An arginine-rich patch presents a binder with two kinds of surface at once: positively charged tips that are costly to strip of water, and long aliphatic stems beneath them. The site studied here, on a DUF2147 domain-containing protein from Bradyrhizobium, mixed such arginines with smaller polar residues across its strands and an adjoining loop. All structures and binding effects described below were predicted by computation, and none was measured.

Target sequence: MKKLLTCVAAMGCLVALHSIAQARSAFDGSWDLVFVTQRGTCDPTYNFTVNITNGIVTHPNLIRFGGYVARSGAVRASVTVQDKFASGSGRLSSNSGRGRWSGHSGTARCSGYWTAQRN

Starting antibody Fv: VH: EVQLVESGGGLVQPGRSLRLSCTASGFTFSDYYMSWVRQAPGKGLEWVAEIGNDNVVGHTEYAESVKGRFTISRDDSKSIVYLQMNSLRTEDTALYYCTRERDLKRKRSNITVFYMDVWGKGTTVTVSS VL: DIQMTQSPSSVSASVGDRVTITCRASQSISVKLNWYQQKPGKAPKLLIYAASSLQSGVPSRFSGSGSGTDFTLTISSLQPEDFASYFCQQSHYDTSTFGGGTKVEME

Folding the sequences together gives this model.
């Protein structure tokens, strides 16, 4: 067993005392995310399908997609793809979620909201 | 009747603080972005701050001229938006309007457009020694 | 830092005249440009949103056009109640910006 907490998501490594191998979050599973741009010169929408495992958000192909979902459903996450970056926060319920995001595409600063649906 | 009523303006010395209030009525307050716009005597309009609706809780933005000094907030249970103004300067002297922002999503292009469809009468802030 | 350059700063016109006001953005703002009217001593009033959409209750003599960086407000036949100041506003970026205004005065 590792002596140190190993975290894939840089933002989610705040709780080194938890044993994540034994816990299952109520939010675990596959989720479809839609990021909607409200401000700035970015694409109108971005879509991702992510997995949540023991509260940790991962993407099957995008290594730099990560985040954490608290037991309350509060979520913080970020993603970087090439010259595009976004970070966001919000809340999940049992089958849905919503929140806000901000980031950039190249030099263009953008912001908006996101929604989530469980698969 | 949709209505916005500002209050809390007054005469203050530079470096002091003041809190503006805007009481909204006649619409579902939590559905709307709210913002503050100011107009110095004899001058044009200057956007100051905005606060998001129930879909984007915690969203705020500020004009560079007030960032770090002003804080916008809202109390949806009372239908009030606030502007806390700290470290006031003489150039903050203006008539401050409360506005309701509407967001239109054009279905065909999927473009979101914000615009200020309702304005209050404003409350005057004078910052002088 | 988006600058909105509005011209002219003032215009003298008579009832019945066609009045054209322009607004230029320093960067593309798509169609996210709104127009407001302000009469002396009154709060601003929305006229046009999303470059060309007329707000409910606004007379059809007002029209807007443009996209990208160049936008126009036109009053096809000026009426006595149209003597006022007019402001464009971009809402494309996180920080909104108003133009400097155009005062339409009686000749």
């Amino acid at each position: 067993m590792k002596k140190l907490l190993t975290c894939v998501a840089a933002m989610g490594c705040l709780v080194a005392l938890h044993s994540i191998a034994q816990a299952r979050s109520a939010f675990d599973g596959s989720w479809d995310l839609v990021f909607v741009t409200q401000r700035g010169t970015c694409d109108p929408t971005y879509n991702f399908t992510v997995n949540i495992t023991n509260g940790i958000v991962t993407h099957p192909n995008l290594i730099r997609f990560g985040g954490y979902v608290a037991r309350s459903g509060a979520v913080r996450a970020s993603v970087t793809v090439q010259d595009k970056f976004a970070s966001g926060s919000g809340r999940l319920s049992s089958n849905s979620g919503r929140g806000r995001w901000s980031g950039h595409s190249g030099t263009a600063r953008c912001s908006g909201y996101w929604t989530a649906q469980r698969n | 009747e949709v209505q916005l009523v500002e209050s809390g303006g007054g005469l203050v010395q530079p470096g002091r603080s003041l809190r503006l209030s805007c009481t909204a009525s006649g619409f579902t307050f939590s559905d709307y972005y709210m913002s503050w716009v100011r107009q110095a005597p004899g001058k044009g309009l200057e956007w100051v701050a905005e606060i998001g609706n129930d879909n984007v809780v915690g969203h705020t933005e500020y004009a560079e001229s007030v960032k770090g000094r002003f804080t916008i907030s809202r109390d949806d249970s009372k239908s009030i938006v606030y502007l806390q103004m700290n470290s006031l300067r003489t150039e903050d002297t203006a008539l401050y309007y409360c506005t309701r922002e509407r967001d239109l999503k054009r279905k065909r292009s999927n473009i979101t457009v914000f615009y200020m469809d309702v304005w209050g009468k404003g409350t005057t802030v004078t910052v002088s020694s | 830092d988006i600058q909105m350059t509005q011209s002219p700063s003032s215009v003298s016109a008579s009832v019945g005249d066609r009045v054209t006001i322009t607004c230029r953005a320093s960067q593309s703002i798509s169609v996210k440009l709104n127009w407001y009217q302000q009469k002396p001593g009154k709060a601003p009033k929305l006229l046009i949103y999303a470059a060309s959409s007329l707000q409910s209750g606004v007379p059809s003599r007002f029209s807007g056009s443009g996209s990208g960086t160049d936008f126009t407000l036109t009053i096809s036949s000026l009426q006595p109640e149209d003597f006022a100041s007019y402001f464009c506003q971009q809402s494309h970026y996180d920080t909104s910006t108003f133009g400097g205004g155009t005062k339409v005065e009686m000749e």

Binder residues are marked HC (heavy chain) or LC (light chain) and numbered sequentially along each chain, not by an antibody scheme. Each variant was built on the best design so far, called the template, and compared with it.

## Variant 1: LC His92Asn

With LC His92Asn in the variant, the template was predicted to be the better binder by far. In CDR-L3, the histidine had rested against target Gly40, shared a backbone-to-backbone hydrogen bond with it, and hydrogen-bonded to target Thr41. Asparagine is shorter and might not have reached Thr41, but the variant could not be placed reliably on the target, so the contacts did not establish the cause.

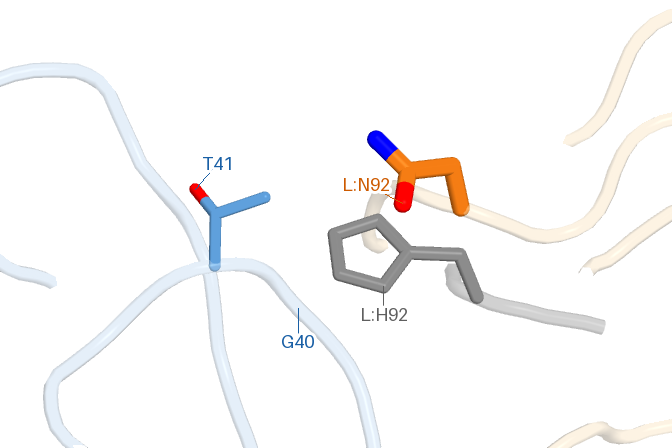
LC His92Asn beside target Gly40 and Thr41, with the old side chain in gray, the new one in orange and target residues in blue. Throughout, dashed lines are the polar contacts of just the one model drawn; the description keeps to bonds found in a majority of the models.

## Variant 2: HC Phe114Asn

Engineered into the template, HC Phe114Asn greatly loosened predicted binding. This CDR-H3 ring had lain against target Gln38 and Arg39, and without it no convincing complex emerged. A small polar amide probably could not replace the broad nonpolar face that covered those residues.

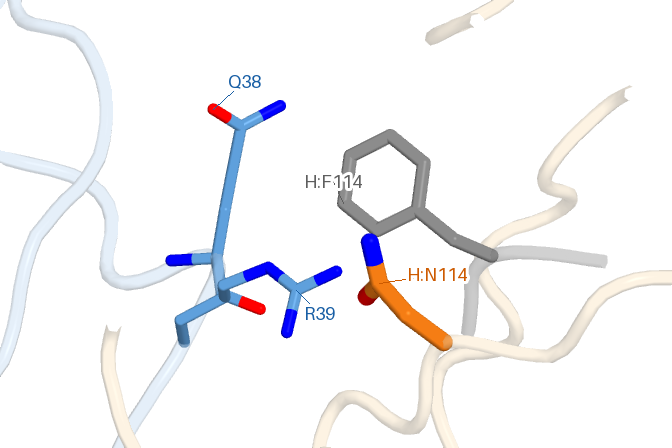
HC Phe114Asn with target Gln38 and Arg39.

## Variant 3: LC Asp94Tyr

When LC Asp94Tyr was made, computed binding went down sharply. The CDR-L3 aspartate had formed a salt bridge with target Arg109 and a hydrogen bond with target Ser111, whereas the variant had no dependable binding mode. The swap both removed a charge and added a bulky ring, and either could have been responsible.

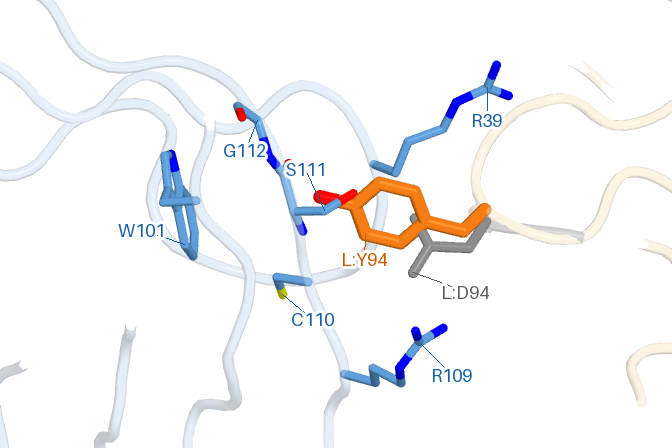
LC Asp94Tyr laid onto the template's pose, among target residues including Arg39, Arg109 and Ser111.

## Variant 4: HC Asn55Glu and HC Phe114Tyr

Once the binder took on HC Asn55Glu and HC Phe114Tyr, its modelled engagement with the target was severely impaired. The CDR-H2 asparagine had hydrogen-bonded to target Arg98, and the phenylalanine had covered target Gln38 and Arg39. A glutamate near an arginine and one extra hydroxyl looked mild on paper, yet the variant's placement became uncertain. This pair alone could not show which swap did the damage.

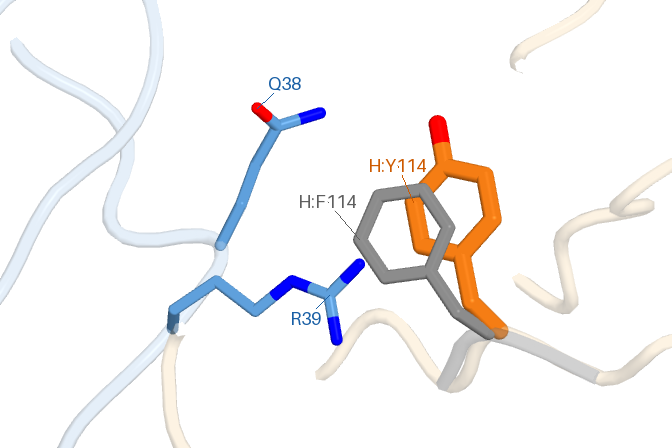
HC Phe114Tyr laid onto the template's pose, next to target Gln38 and Arg39.

## Variant 5: HC Gly58Ser

As for HC Gly58Ser, the binder ended up with better predicted binding. The glycine, in CDR-H2, had made a backbone hydrogen bond to target Arg100, while the serine only grazed that residue.

Contacts also shifted elsewhere. HC Tyr33 gained a hydrogen bond to target Arg100, and HC Val57 settled against target Gly99 and Arg100. HC Val56 left target Arg100 and Tyr113, and LC Asp94 lost its salt bridge with target Arg109. The benefit was therefore probably indirect, with the less flexible serine favoring a different seating of the loop. This variant became the template.

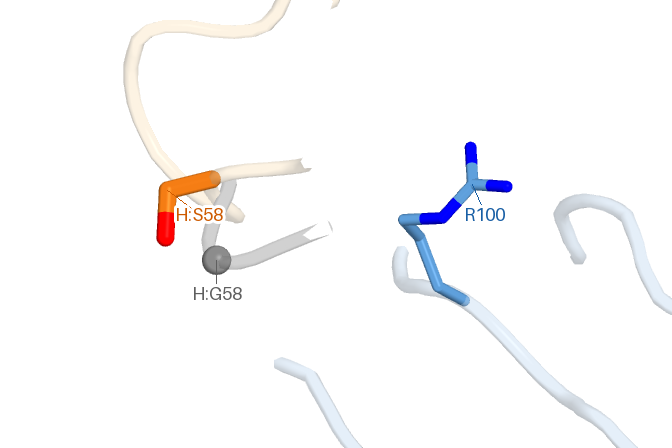
HC Gly58Ser beside target Arg100.

## Variant 6: HC Asn110Gly

With HC Asn110Gly, the variant was predicted to outperform the template. The CDR-H3 asparagine had leaned on target Pro44, which the glycine hardly reached, and HC Thr112 also lost its contact with target Gln38. These losses did not explain the gain, although glycine may have allowed a more relaxed loop conformation. The swap was carried forward alongside HC Gly58Ser.

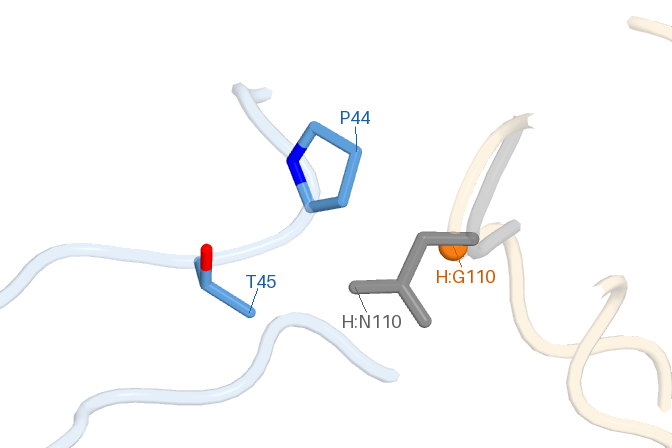
HC Asn110Gly near target Pro44 and Thr45.

## Variant 7: HC Val57Trp and LC His92Gln

Introduced together, HC Val57Trp and LC His92Gln weakened computed binding drastically. The valine had sat against target Gly99 and Arg100, while the histidine had touched and hydrogen-bonded to target Gly40 and Thr41. No trustworthy arrangement was found for the variant. Tryptophan may have been too large for the valine's space, but its effect could not be separated from the glutamine's.

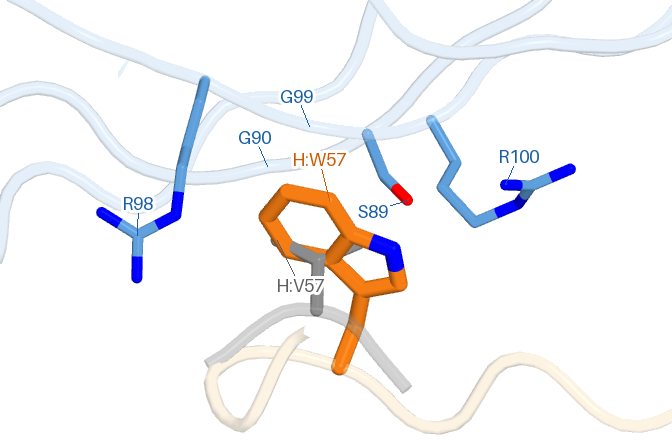
HC Val57Trp among target residues including Arg98, Gly99 and Arg100.

## Variant 8: HC Asp54Ser

Making HC Asp54Ser sent predicted binding steeply down. This CDR-H2 aspartate had lain against target Arg98 and formed a salt bridge with it. Serine is shorter and uncharged, and the variant no longer docked in a well-defined way, which suggested that the charge pair helped anchor the loop.

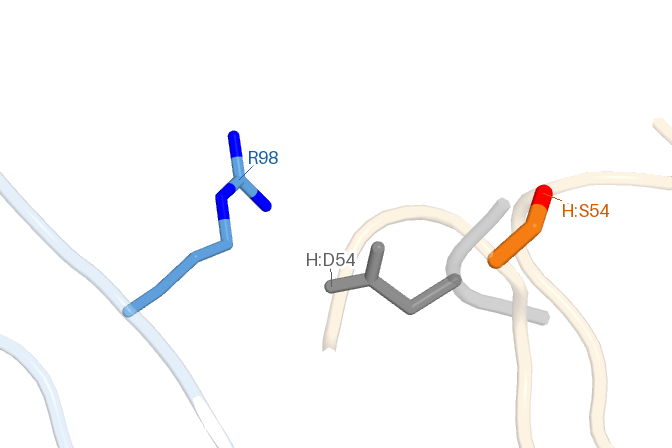
HC Asp54Ser beside target Arg98.

## Variant 9: HC Val56Asp

After the binder took on HC Val56Asp, its expected engagement was badly impaired. In the template, this CDR-H2 valine had nestled against target Arg91 and Arg98; the aspartate gave no credible complex. An acid near two arginines can look attractive, but a salt bridge needs suitable geometry. The valine plausibly supplied nonpolar contact at a spot where a carboxylate would have shed water without adequate compensation.

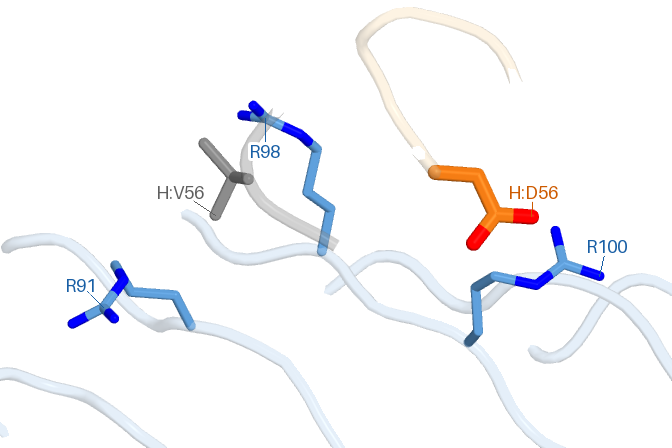
HC Val56Asp laid onto the template's pose, with target Arg91, Arg98 and Arg100.

## Variant 10: HC Ser109Ile

In the case of HC Ser109Ile, the design ended up a worse binder in the prediction. The CDR-H3 serine had only brushed target Pro44, and the isoleucine made no consistent target contact, although HC Thr112 regained its contact with target Gln38. The contacts offered no clear explanation. A branched, nonpolar residue may simply have suited this stretch of loop less well.

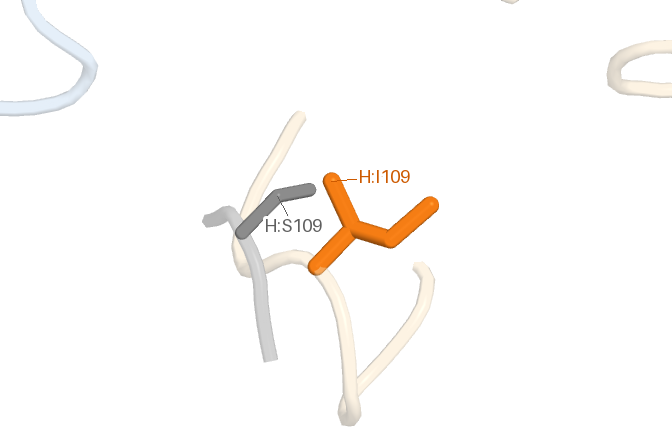
HC Ser109Ile, with no target residue close enough to be drawn.

## Variant 11: HC Glu50Arg

Against a variant carrying HC Glu50Arg, the template remained much the better predicted binder. The CDR-H2 glutamate had formed a salt bridge with target Arg39, which also paired with HC Glu101. The variant had no reliable fit to the target, most likely because the swap put a longer, positive side chain opposite another positive charge.

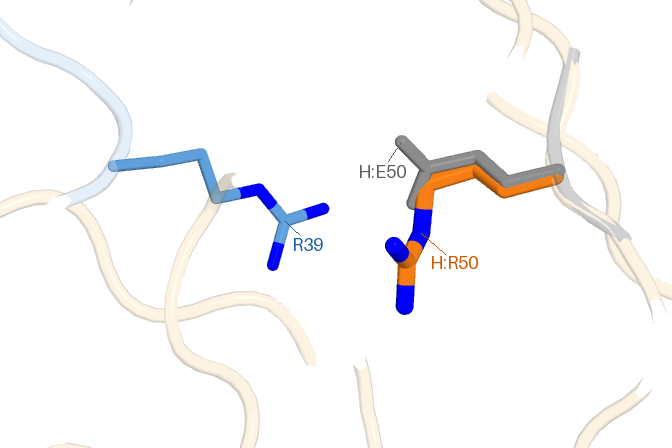
HC Glu50Arg laid onto the template's pose, beside target Arg39.

## Variant 12: HC Phe114Leu

Built into the template, HC Phe114Leu loosened modelled binding. Leucine kept the contact with target Arg39 but lost the one with target Gln38, which HC Tyr33 now leaned against. CDR-H2 contacts changed too: HC Val56 and HC Val57 picked up target Gly90 and Ser89 and gave up target Arg98 and Gly99, respectively, while HC Asp54 lost its packing against target Arg98. The smaller nonpolar side chain seemed to do only part of the ring's job.

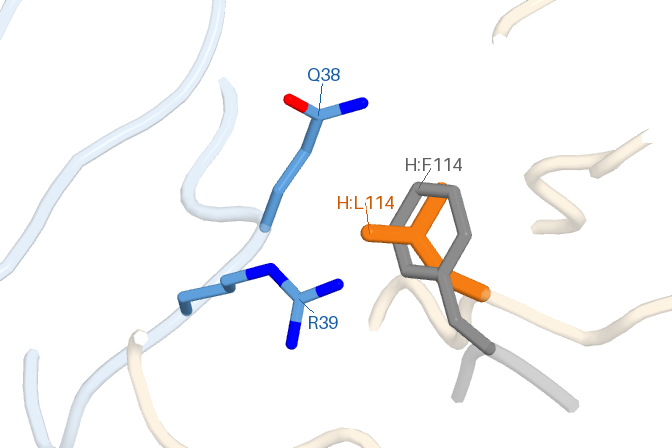
HC Phe114Leu with target Gln38 and Arg39.

## Variant 13: HC Phe114Tyr

When HC Phe114Tyr was made alone, predicted binding fell heavily. The phenylalanine had fitted against target Gln38 and Arg39, but the tyrosine variant could not be positioned with confidence. Its added hydroxyl probably lacked either room or a hydrogen-bond partner. This swap could thus have been enough to account for variant 4, though the template had since changed and HC Asn55Glu was never tried alone.

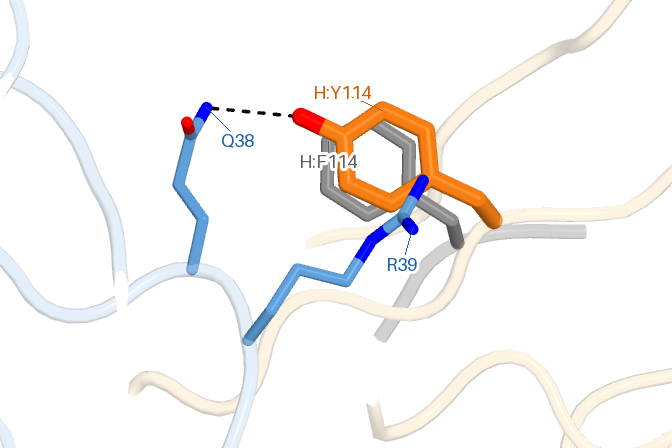
HC Phe114Tyr with target Gln38 and Arg39.

## Variant 14: LC His92Asn and LC Tyr93Ser

When the binder took on LC His92Asn and LC Tyr93Ser, its predicted engagement was enhanced. The asparagine kept the backbone hydrogen bond and packing with target Gly40 but gave up the histidine's contacts with target Thr41. Next door in CDR-L3, the tyrosine had only skimmed target Arg39, Gly40 and Thr41, and the serine skimmed Arg39 alone. LC Lys32 gained a hydrogen bond to the backbone of target Gly40, and HC Thr112 returned to target Gln38. HC Asp54 lost its packing against target Arg98 but kept the salt bridge.

LC His92Asn alone had fared far worse in variant 1, so context evidently mattered. Removing the bulky tyrosine may have let the light chain settle differently, but that swap was never isolated, and the template now also held two heavy-chain changes. Both light-chain swaps were kept.

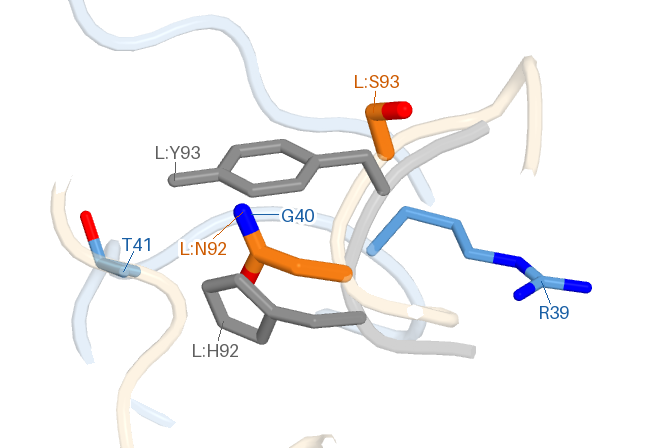
LC His92Asn and LC Tyr93Ser with target Arg39, Gly40 and Thr41.

## The overall best design

Variant 14 was the best of the series, carrying HC Gly58Ser, HC Asn110Gly, LC His92Asn and LC Tyr93Ser. It was predicted to bind far better than the starting Fv, and its interface was modelled with moderate confidence.

Final sequence: VH: EVQLVESGGGLVQPGRSLRLSCTASGFTFSDYYMSWVRQAPGKGLEWVAEIGNDNVVSHTEYAESVKGRFTISRDDSKSIVYLQMNSLRTEDTALYYCTRERDLKRKRSGITVFYMDVWGKGTTVTVSS VL: DIQMTQSPSSVSASVGDRVTITCRASQSISVKLNWYQQKPGKAPKLLIYAASSLQSGVPSRFSGSGSGTDFTLTISSLQPEDFASYFCQQSNSDTSTFGGGTKVEME

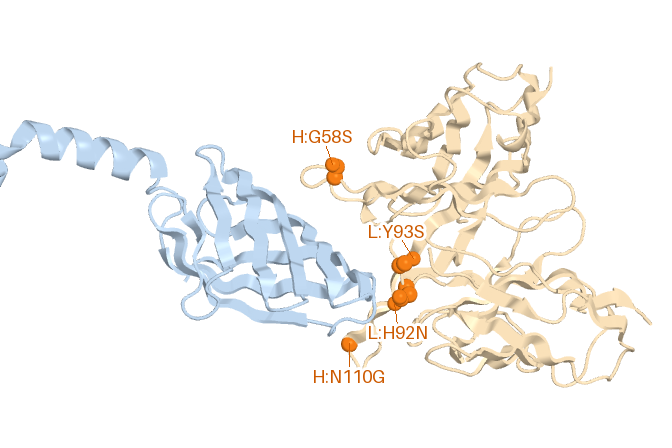
The whole final complex, with the target in pale blue, the binder in pale orange and side chains that differ from the start as orange spheres.

## What the predictions favored

The predictions favored acids placed to pair with the target's arginines: HC Glu50 and HC Glu101 with Arg39, and HC Asp54 with Arg98. Nonpolar contact complemented these pairs, with HC Phe114 over target Gln38 and Arg39, and the compact HC Val56 and HC Val57 along target Arg98 to Arg100. Hydrogen bonds linked HC Tyr33 to target Gln38 and Arg100, LC Asp94 to target Ser111, and LC Ser91, LC Asn92 and LC Lys32 to the target's Arg39 and Gly40 stretch.

Around that core, small residues with little direct contact were preferred: serine at HC 58, glycine at HC 110, and serine at LC 93 together with asparagine at LC 92. The predictions argued against removing or reversing the paired acids, placing an acid at HC 56 merely because arginines lay nearby, and introducing isoleucine at HC 109 or tyrosine at LC 94. At HC 114, they favored a plain phenyl ring over every smaller or more polar replacement tried.